# Fitting a minibinder to an iron-molybdenum cofactor biosynthesis protein

How does a small helical protein grip a surface that mixes greasy rings with polar groups? Burying nonpolar side chains pays, but polar atoms that lose their water need new partners. This site, on a dinitrogenase iron-molybdenum cofactor biosynthesis protein from Eggerthellaceae, poses that problem across a strand, a proline-rich loop and a helix.

The target sequence is: MRIAVASDDLNVSTNVGRCTSYMCYTVDRGVITQCQNFPNPCLPPVSTAALLHNLGVDLLLSYSLDESVRRVLQEGGVEVVTGVTGTARGAVESYLAHWLLDGEALESEGEAPEELG

The 84-residue binder starts as: NLFRKKVEEMIKLHEKALKRVEKEIEEEGLEVEGSPLDRRKEQAIRTLAFKRWALENENEEAFYALMEALILAAEEYEEERLNQ

Predicted complex (target, then binder):
Amino acid sequence: MRIAVASDDLNVSTNVGRCTSYMCYTVDRGVITQCQNFPNPCLPPVSTAALLHNLGVDLLLSYSLDESVRRVLQEGGVEVVTGVTGTARGAVESYLAHWLLDGEALESEGEAPEELG
Amino acid sequence: NLFRKKVEEMIKLHEKALKRVEKEIEEEGLEVEGSPLDRRKEQAIRTLAFKRWALENENEEAFYALMEALILAAEEYEEERLNQ
Repeated sequence: MRIAVASDDLNVSTNVGRCTSYMCYTVDRGVITQCQNFPNPCLPPVSTAALLHNLGVDLLLSYSLDESVRRVLQEGGVEVVTGVTGTARGAVESYLAHWLLDGEALESEGEAPEELG
Repeated sequence: NLFRKKVEEMIKLHEKALKRVEKEIEEEGLEVEGSPLDRRKEQAIRTLAFKRWALENENEEAFYALMEALILAAEEYEEERLNQ
């Protein structure tokens, strides 16, 4: 899974379409294993969706995003979460912490089958 | 290596194209910040920076990802123009 953050320096950008970079975090089993910082070429929405998709991005975290742009990204295979603030890495870690808690709840429903009993 | 040589040549072509856009802005008079021509200049600057970044990091995947996206960008600009 790869998560991009619309970023200025190491922080979530408040100017999403004009952010300086996308910080892309590769996540394996809930752990960040790689980070790459791709400059933002400031393309129109359809081509932005294509770029992010071609870079393997599954999810974009941003401060805000126009609904029309969100729809274009989603149609291009990139899900979007808005309302994100703080450092780029912190935003990804917070998202993963929330997602892992949901995943633990789902997996714990099956942890009790005791065949030895 | 062949990737580096090809990208260096494409960057030189991009630099020439950007200088032509800058010259057209000067010759046609001052464009207002945020105008369509100003936005195309900024995109050209930003896409050049991406190409240079890809070369510096030997990231072929990112370079070609940008090139494919640029084809779609040209189509998006044409659609935007027709809808005005």

All structures and changes in binding here are predicted, not measured. Each trial mutates the binder and is compared with the running best.

## Alanine 65 to isoleucine

The binder's Ala65, in helix 3, touches the target's Asn54. What verdict describes the predicted effect of isoleucine here?

Improvement. Ile65 also reaches the target's Leu51 and Leu55, so the branched side chain probably covers a greasy patch that alanine leaves open. The binder's Glu68 loses its hydrogen bond to the target's Asn54, but the variant becomes the running best.

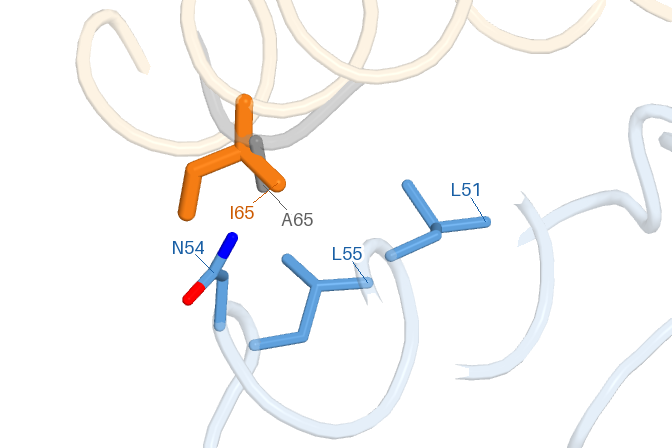
Alanine 65 to isoleucine, with the old side chain gray, the new one orange, and the target's Leu51, Asn54 and Leu55 blue. The close-ups each come from a single predicted structure, whose polar contacts are dashed; the text goes by what most predictions agree on, which may be fewer bonds.

## Glutamate 76 to lysine

The binder's Glu76 lies against the target's Pro44, Pro45 and Val46, hydrogen-bonding to the backbone of Val46 and Ser47 and to the Ser47 side chain. Does lysine damage the interface?

Yes, predicted binding suffers badly. Lys76 only touches Val46. A carboxylate can accept hydrogen bonds from backbone amides at the start of a helix and lysine cannot, which likely explains the loss.

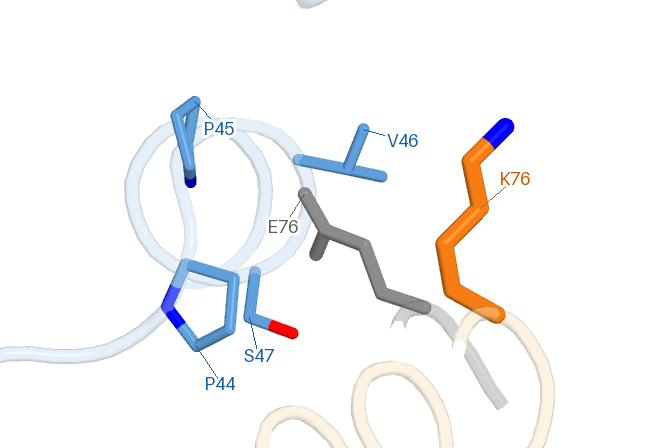
Glutamate 76 to lysine, beside the target's Pro44, Pro45, Val46 and Ser47.

## Glutamate 9 to lysine and arginine 46 to glycine

The binder's Glu9 has no steady target contact. Its Arg46, in helix 2, hydrogen-bonds to the backbone of the target's Arg18 and Cys19 and touches Asn40, Pro41 and Cys42. Should we expect binding to stay intact, or change?

It changes for the better in the prediction, and both mutations are kept. Lys9 stays clear of the target, and Gly46 only grazes it, while the binder's Glu42 now rests against the target's Arg18 and Cys42. Removing a bulky arginine may let the helix settle, though neither mutation is tested alone.

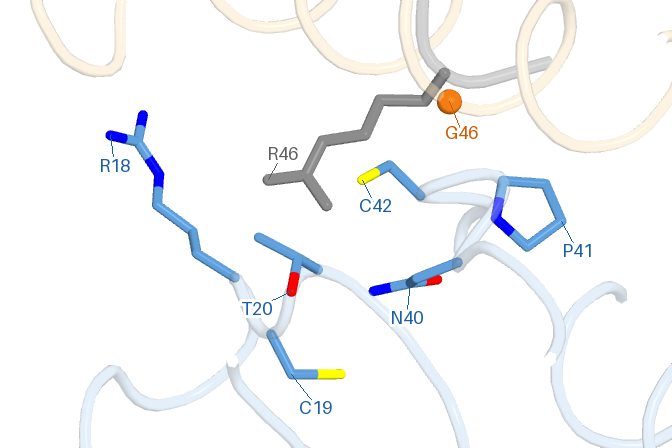
Arginine 46 to glycine, near the target's Arg18, Cys19, Asn40, Pro41 and Cys42.

## Glutamine 43 to phenylalanine

The binder's Gln43 leans on the target's Leu43. Does phenylalanine sacrifice binding strength?

Yes, predicted strength falls sharply. Phe43 touches the same leucine, so the contacts do not explain the result. A greasy neighbor does not guarantee that a greasy replacement fits.

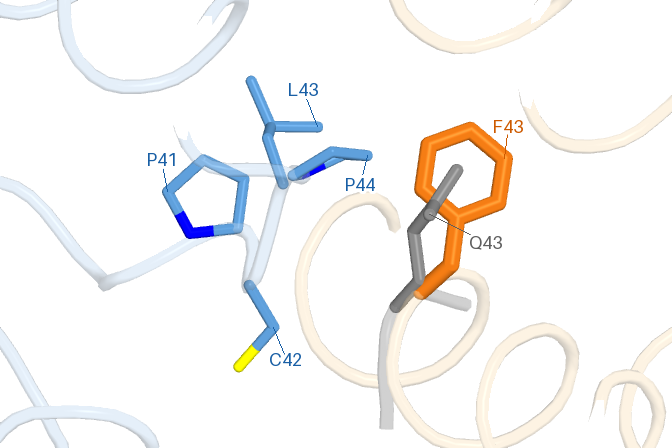
Glutamine 43 to phenylalanine, beside the target's loop from Pro41 to Pro44.

## Isoleucine 65 to glutamate and glutamate 76 to lysine

The binder's Ile65 covers the target's Leu51, Asn54 and Leu55, while Glu76 hydrogen-bonds to its Val46 and Ser47. What is the predicted consequence of mutating both?

Decline, and a steep one, with no reliable bound structure. Lys76 is already very damaging alone. A charge against the leucines may add to the harm, but its share is unknown.

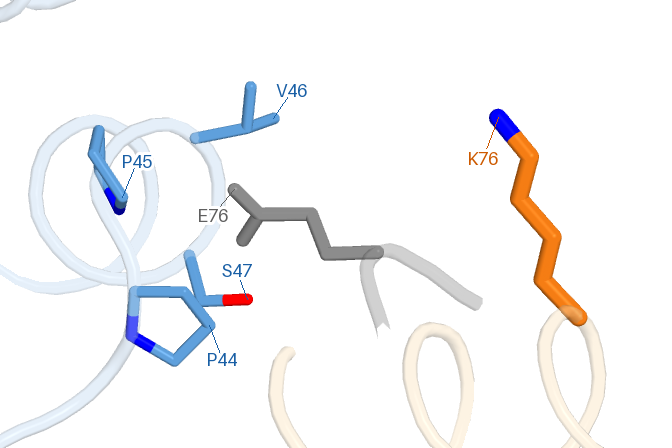
Glutamate 76 to lysine near the target's Pro44 to Ser47, with the variant laid onto the earlier design's pose.

## Alanine 73 to tyrosine

The binder's Ala73 touches the target's Pro44, and its backbone hydrogen-bonds to the target's Ser47. Can you tell whether tyrosine harms the interface?

Yes, binding likely suffers. Tyr73 still meets Pro44, but the backbone bond goes, and the binder's Glu76 loses its hold on the target's Pro44 and Val46 backbone. The ring probably crowds that neighboring network.

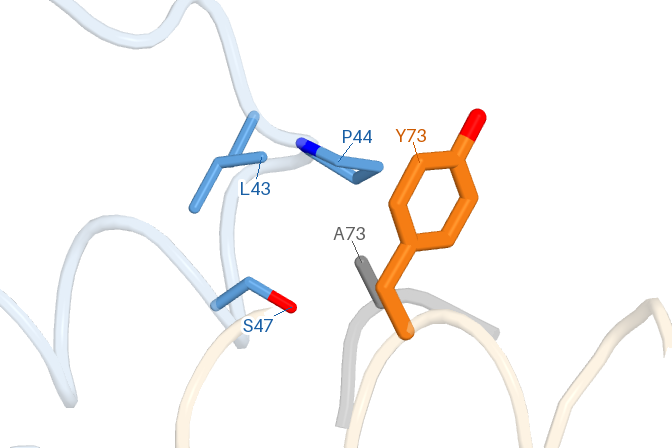
Alanine 73 to tyrosine, with the target's Leu43, Pro44 and Ser47.

## Leucine 66 to glutamate and leucine 72 to phenylalanine

The binder's Leu66 touches the target's Pro41, and Leu72 touches its Ser47. Will these mutations leave binding intact, or change it?

Predicted binding changes greatly for the worse, and the binder cannot be placed with confidence. Burying a charge beside proline is plausibly costly, but the added ring could also be responsible.

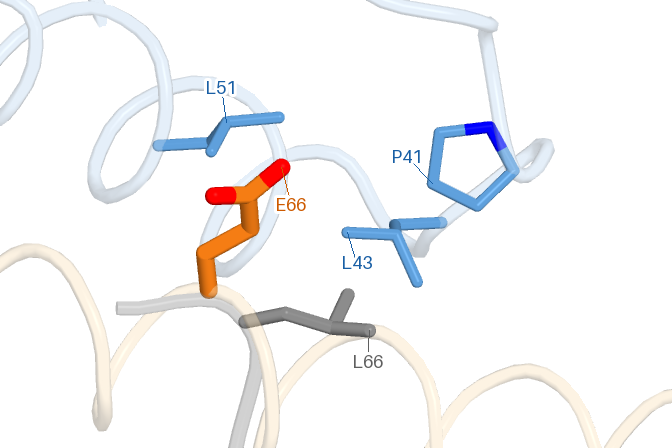
Leucine 66 to glutamate, near the target's Pro41, Leu43 and Leu51.

## Glutamine 43 to leucine and alanine 73 to histidine

The binder's Gln43 meets the target's Leu43, while Ala73 sits by its Pro44 and Ser47. Does this pair cost binding strength?

Yes, the predicted cost is large. Both new side chains keep their nonpolar partners, but the backbone bond from position 73 vanishes and the binder's Glu76 is disturbed, as with tyrosine. Crowding is plausible again, though losing glutamine may matter too.

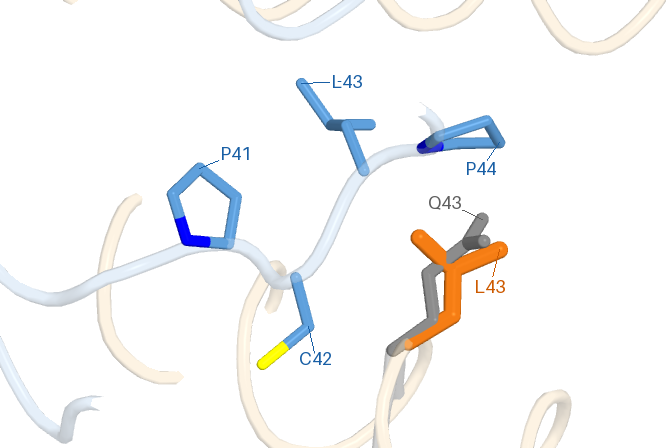
Glutamine 43 to leucine, beside the target's Pro41, Cys42, Leu43 and Pro44.

## Proline 36 to phenylalanine and alanine 49 to lysine

The binder's Pro36 has no lasting target contact, and Ala49 touches the target's Pro39. Which word sums up the predicted change in binding?

None, or nearly so. Phe36 stays off the target and Lys49 keeps the Pro39 contact, perhaps using its hydrocarbon stem while its charge remains in water. The running best stands.

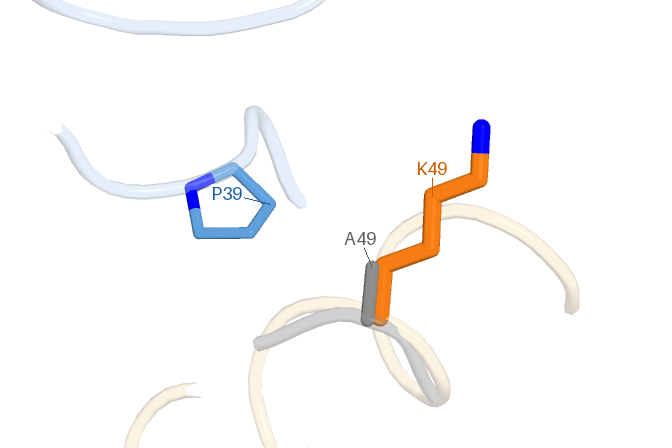
Alanine 49 to lysine, next to the target's Pro39.

## Leucine 70 to valine

The binder's Leu70 only brushes the target's Leu43. Does shortening it to valine damage the interface?

No, binding likely holds. Val70 makes the same glancing contact, suggesting there is little to lose here. Leucine is retained.

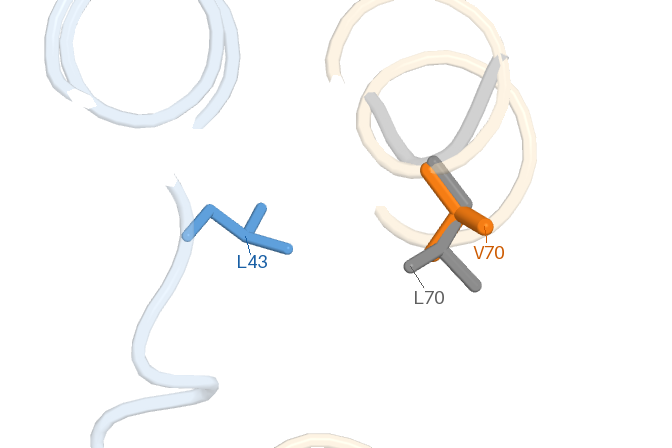
Leucine 70 to valine, near the target's Leu43.

## Glutamate 33 to glycine and phenylalanine 50 to glutamine

The binder's Glu33, in a loop, grazes the target's Arg18, while Phe50 nestles among its Phe38, Pro41 and Leu55. Should we expect binding to survive these mutations, or shift?

It shifts far for the worse in the prediction, with no dependable binding arrangement. Putting a polar amide into that nonpolar cluster is the likelier cause, although the glycine's effect is not separated.

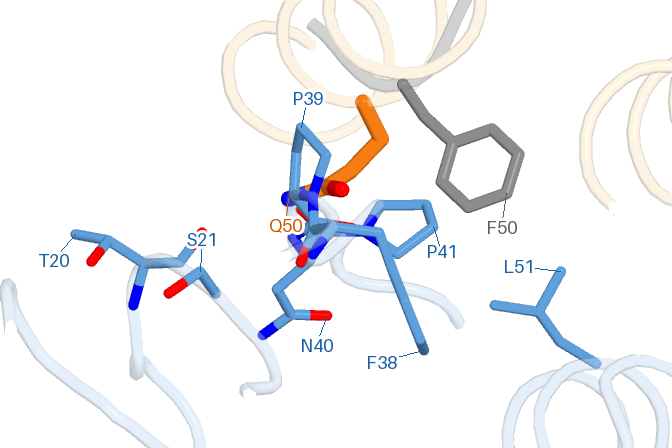
Phenylalanine 50 to glutamine near the target's Phe38, Pro39, Pro41 and Leu51, with the variant laid onto the earlier design's pose.

## Leucine 66 to phenylalanine and leucine 72 to phenylalanine

The binder's Leu66 and Leu72 rest against the target's Pro41 and Ser47, respectively. Do two aromatic rings sacrifice binding strength?

Yes, much predicted strength is lost. Phe66 still touches Pro41, Phe72 hardly reaches Ser47, and the binder's Phe50 leaves the target's Leu55. The rings may fit poorly. Phe72 appears in both unfavorable pairs at these positions, which makes it suspect without isolating it.

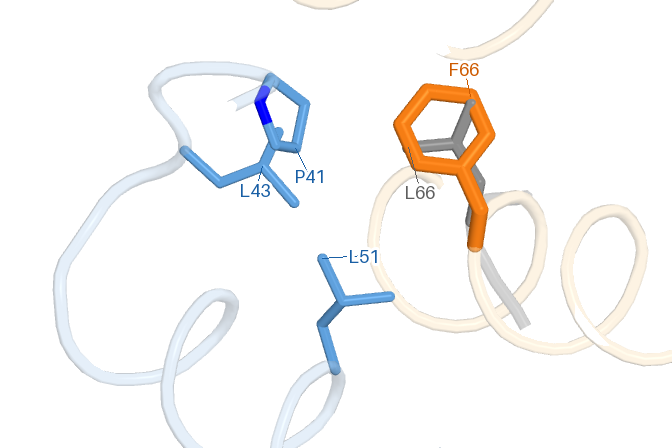
Leucine 66 to phenylalanine, with the target's Pro41, Leu43 and Leu51.

## Glutamate 42 to methionine and tyrosine 77 to tryptophan

The binder's Glu42 touches the target's Cys42 and forms a salt bridge with its Arg18, while Tyr77 lies against its Pro44. What verdict fits the predicted consequence?

Improvement, and this variant becomes the running best. Met42 keeps both neighbors without the salt bridge, and Trp77 stays on Pro44. The binder's Glu33 now lies against the target's Arg18, and Leu66 reaches its Leu51. Better nonpolar packing may be the reason, but neither mutation can claim the credit alone.

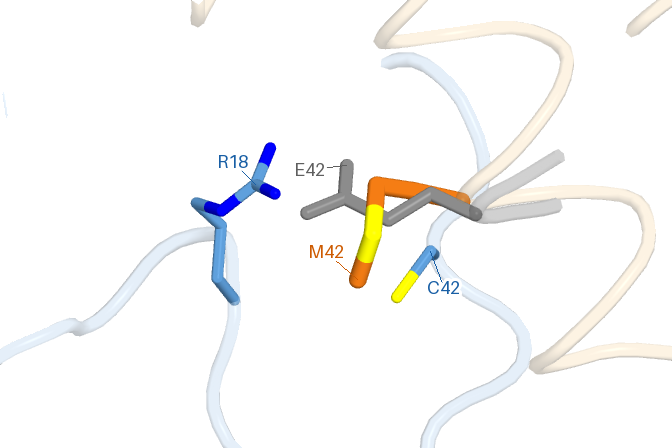
Glutamate 42 to methionine, beside the target's Arg18 and Cys42.

## Tryptophan 77 to leucine

The binder's Trp77 covers the target's Pro44. Would you say leucine damages the interface?

No, predicted binding is about the same. Leu77 also touches Pro44, so nonpolar cover seems sufficient without an aromatic ring. Tryptophan stays in the running best.

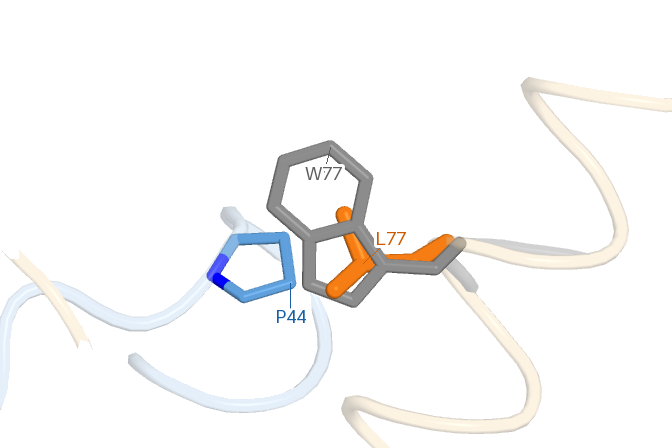
Tryptophan 77 to leucine, against the target's Pro44.

## Alanine 49 to lysine and leucine 82 to alanine

The binder's Ala49 meets the target's Pro39, and Leu82 has no steady partner on the target. Should this pair leave binding intact, or alter it?

Predicted binding stays essentially intact. Lys49 maintains the proline contact and Ala82 remains away from the target, so the interface probably notices little. Neither is carried forward.

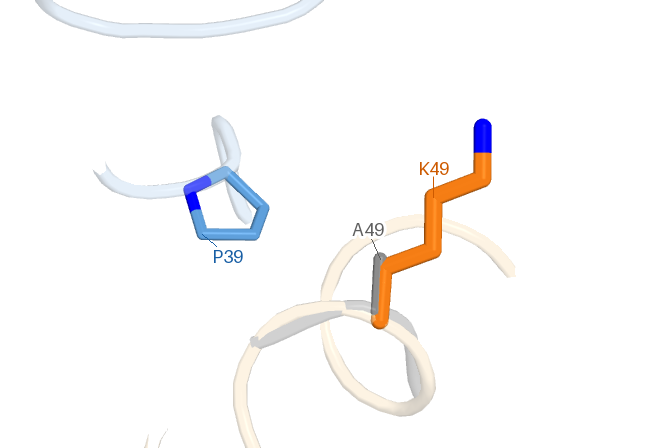
Alanine 49 to lysine, shown with the target's Pro39.

## Alanine 49 to lysine

The binder's Ala49 again starts against the target's Pro39. Does lysine by itself sacrifice binding strength?

No, predicted strength is preserved, and the running best is unchanged. The proline contact persists, supporting the idea that this position is exposed enough to accommodate a long, charged side chain.

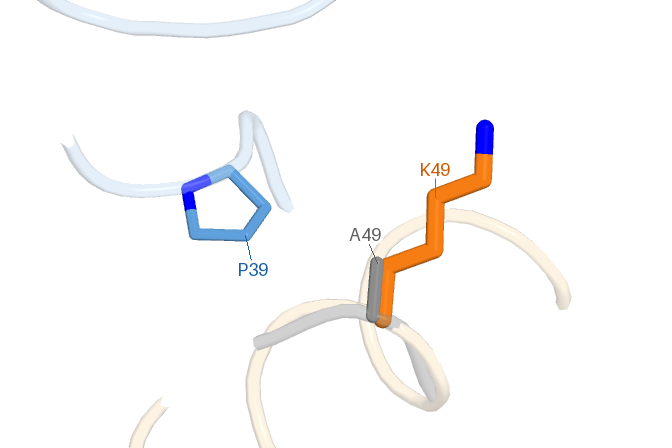
Alanine 49 to lysine, beside the target's Pro39.

## Glutamine 43 to tyrosine and phenylalanine 50 to methionine

The binder's Gln43 touches the target's Cys42 and Leu43, while Phe50 contacts its Phe38, Pro39, Pro41 and Leu55. How would you describe the predicted consequence?

Decline, by a wide margin. Tyr43 loses Cys42, and Met50 keeps Pro41 and gains Leu51 but gives up the rest. Methionine may be unable to replace the broad ring, yet an aromatic at position 43 has already done great harm alone.

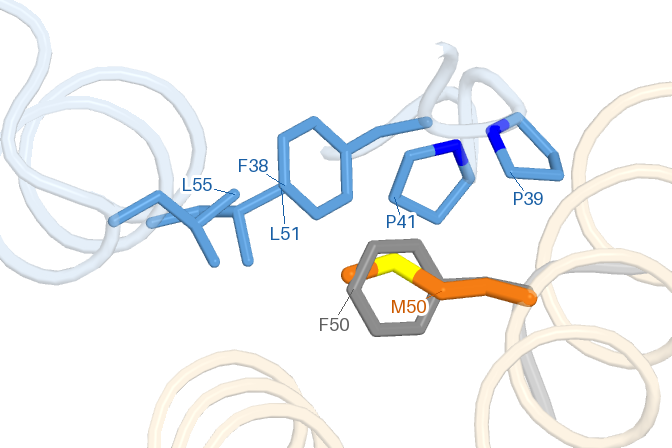
Phenylalanine 50 to methionine, among the target's Phe38, Pro39, Pro41, Leu51 and Leu55.

## What this target asks of a binder

The overall best design carries Lys9, Met42, Gly46, Ile65 and Trp77. It is predicted to bind far better than the start, with a confidently modelled interface.

Its sequence is: NLFRKKVEKMIKLHEKALKRVEKEIEEEGLEVEGSPLDRRKMQAIGTLAFKRWALENENEEAFYILMEALILAAEEWEEERLNQ

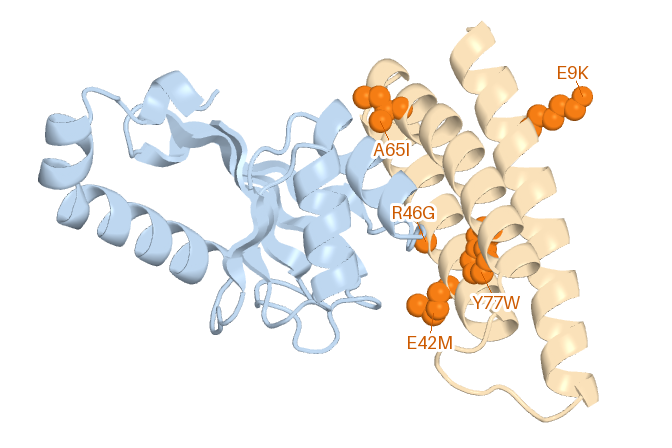
The final complex, with the target pale blue, the binder pale orange, and side chains that differ from the start as orange spheres.

The predictions favor a fitted nonpolar surface with a polar anchor. On the binder, Glu76 supplies that anchor, accepting hydrogen bonds from the target's Val46 and Ser47. Ile65 provides branched cover for the target's Leu51 and Leu55, and Phe50 spans its Phe38, Pro39 and Pro41. The binder's Trp53, never mutated, lies along the target's strand and hydrogen-bonds to the Asn37 backbone.

The modelled results also favor keeping the binder's Gln43, a small residue at 73, and leucines at 66 and 72, although the evidence for those leucines and Phe50 comes from paired mutations. Gly46 and Met42 likewise arrive with partners, while the binder's Glu33 and Asp38 end up forming salt bridges with the target's Arg18. Binder position 77 accepts tryptophan or leucine, and 49 and 70 tolerate the changes tried.

The predictions argue against a positive charge at 76, rings at 43 or 73 and, less certainly, polar side chains at 50, 65 or 66. Extra bulk appears useful only where there is room for it.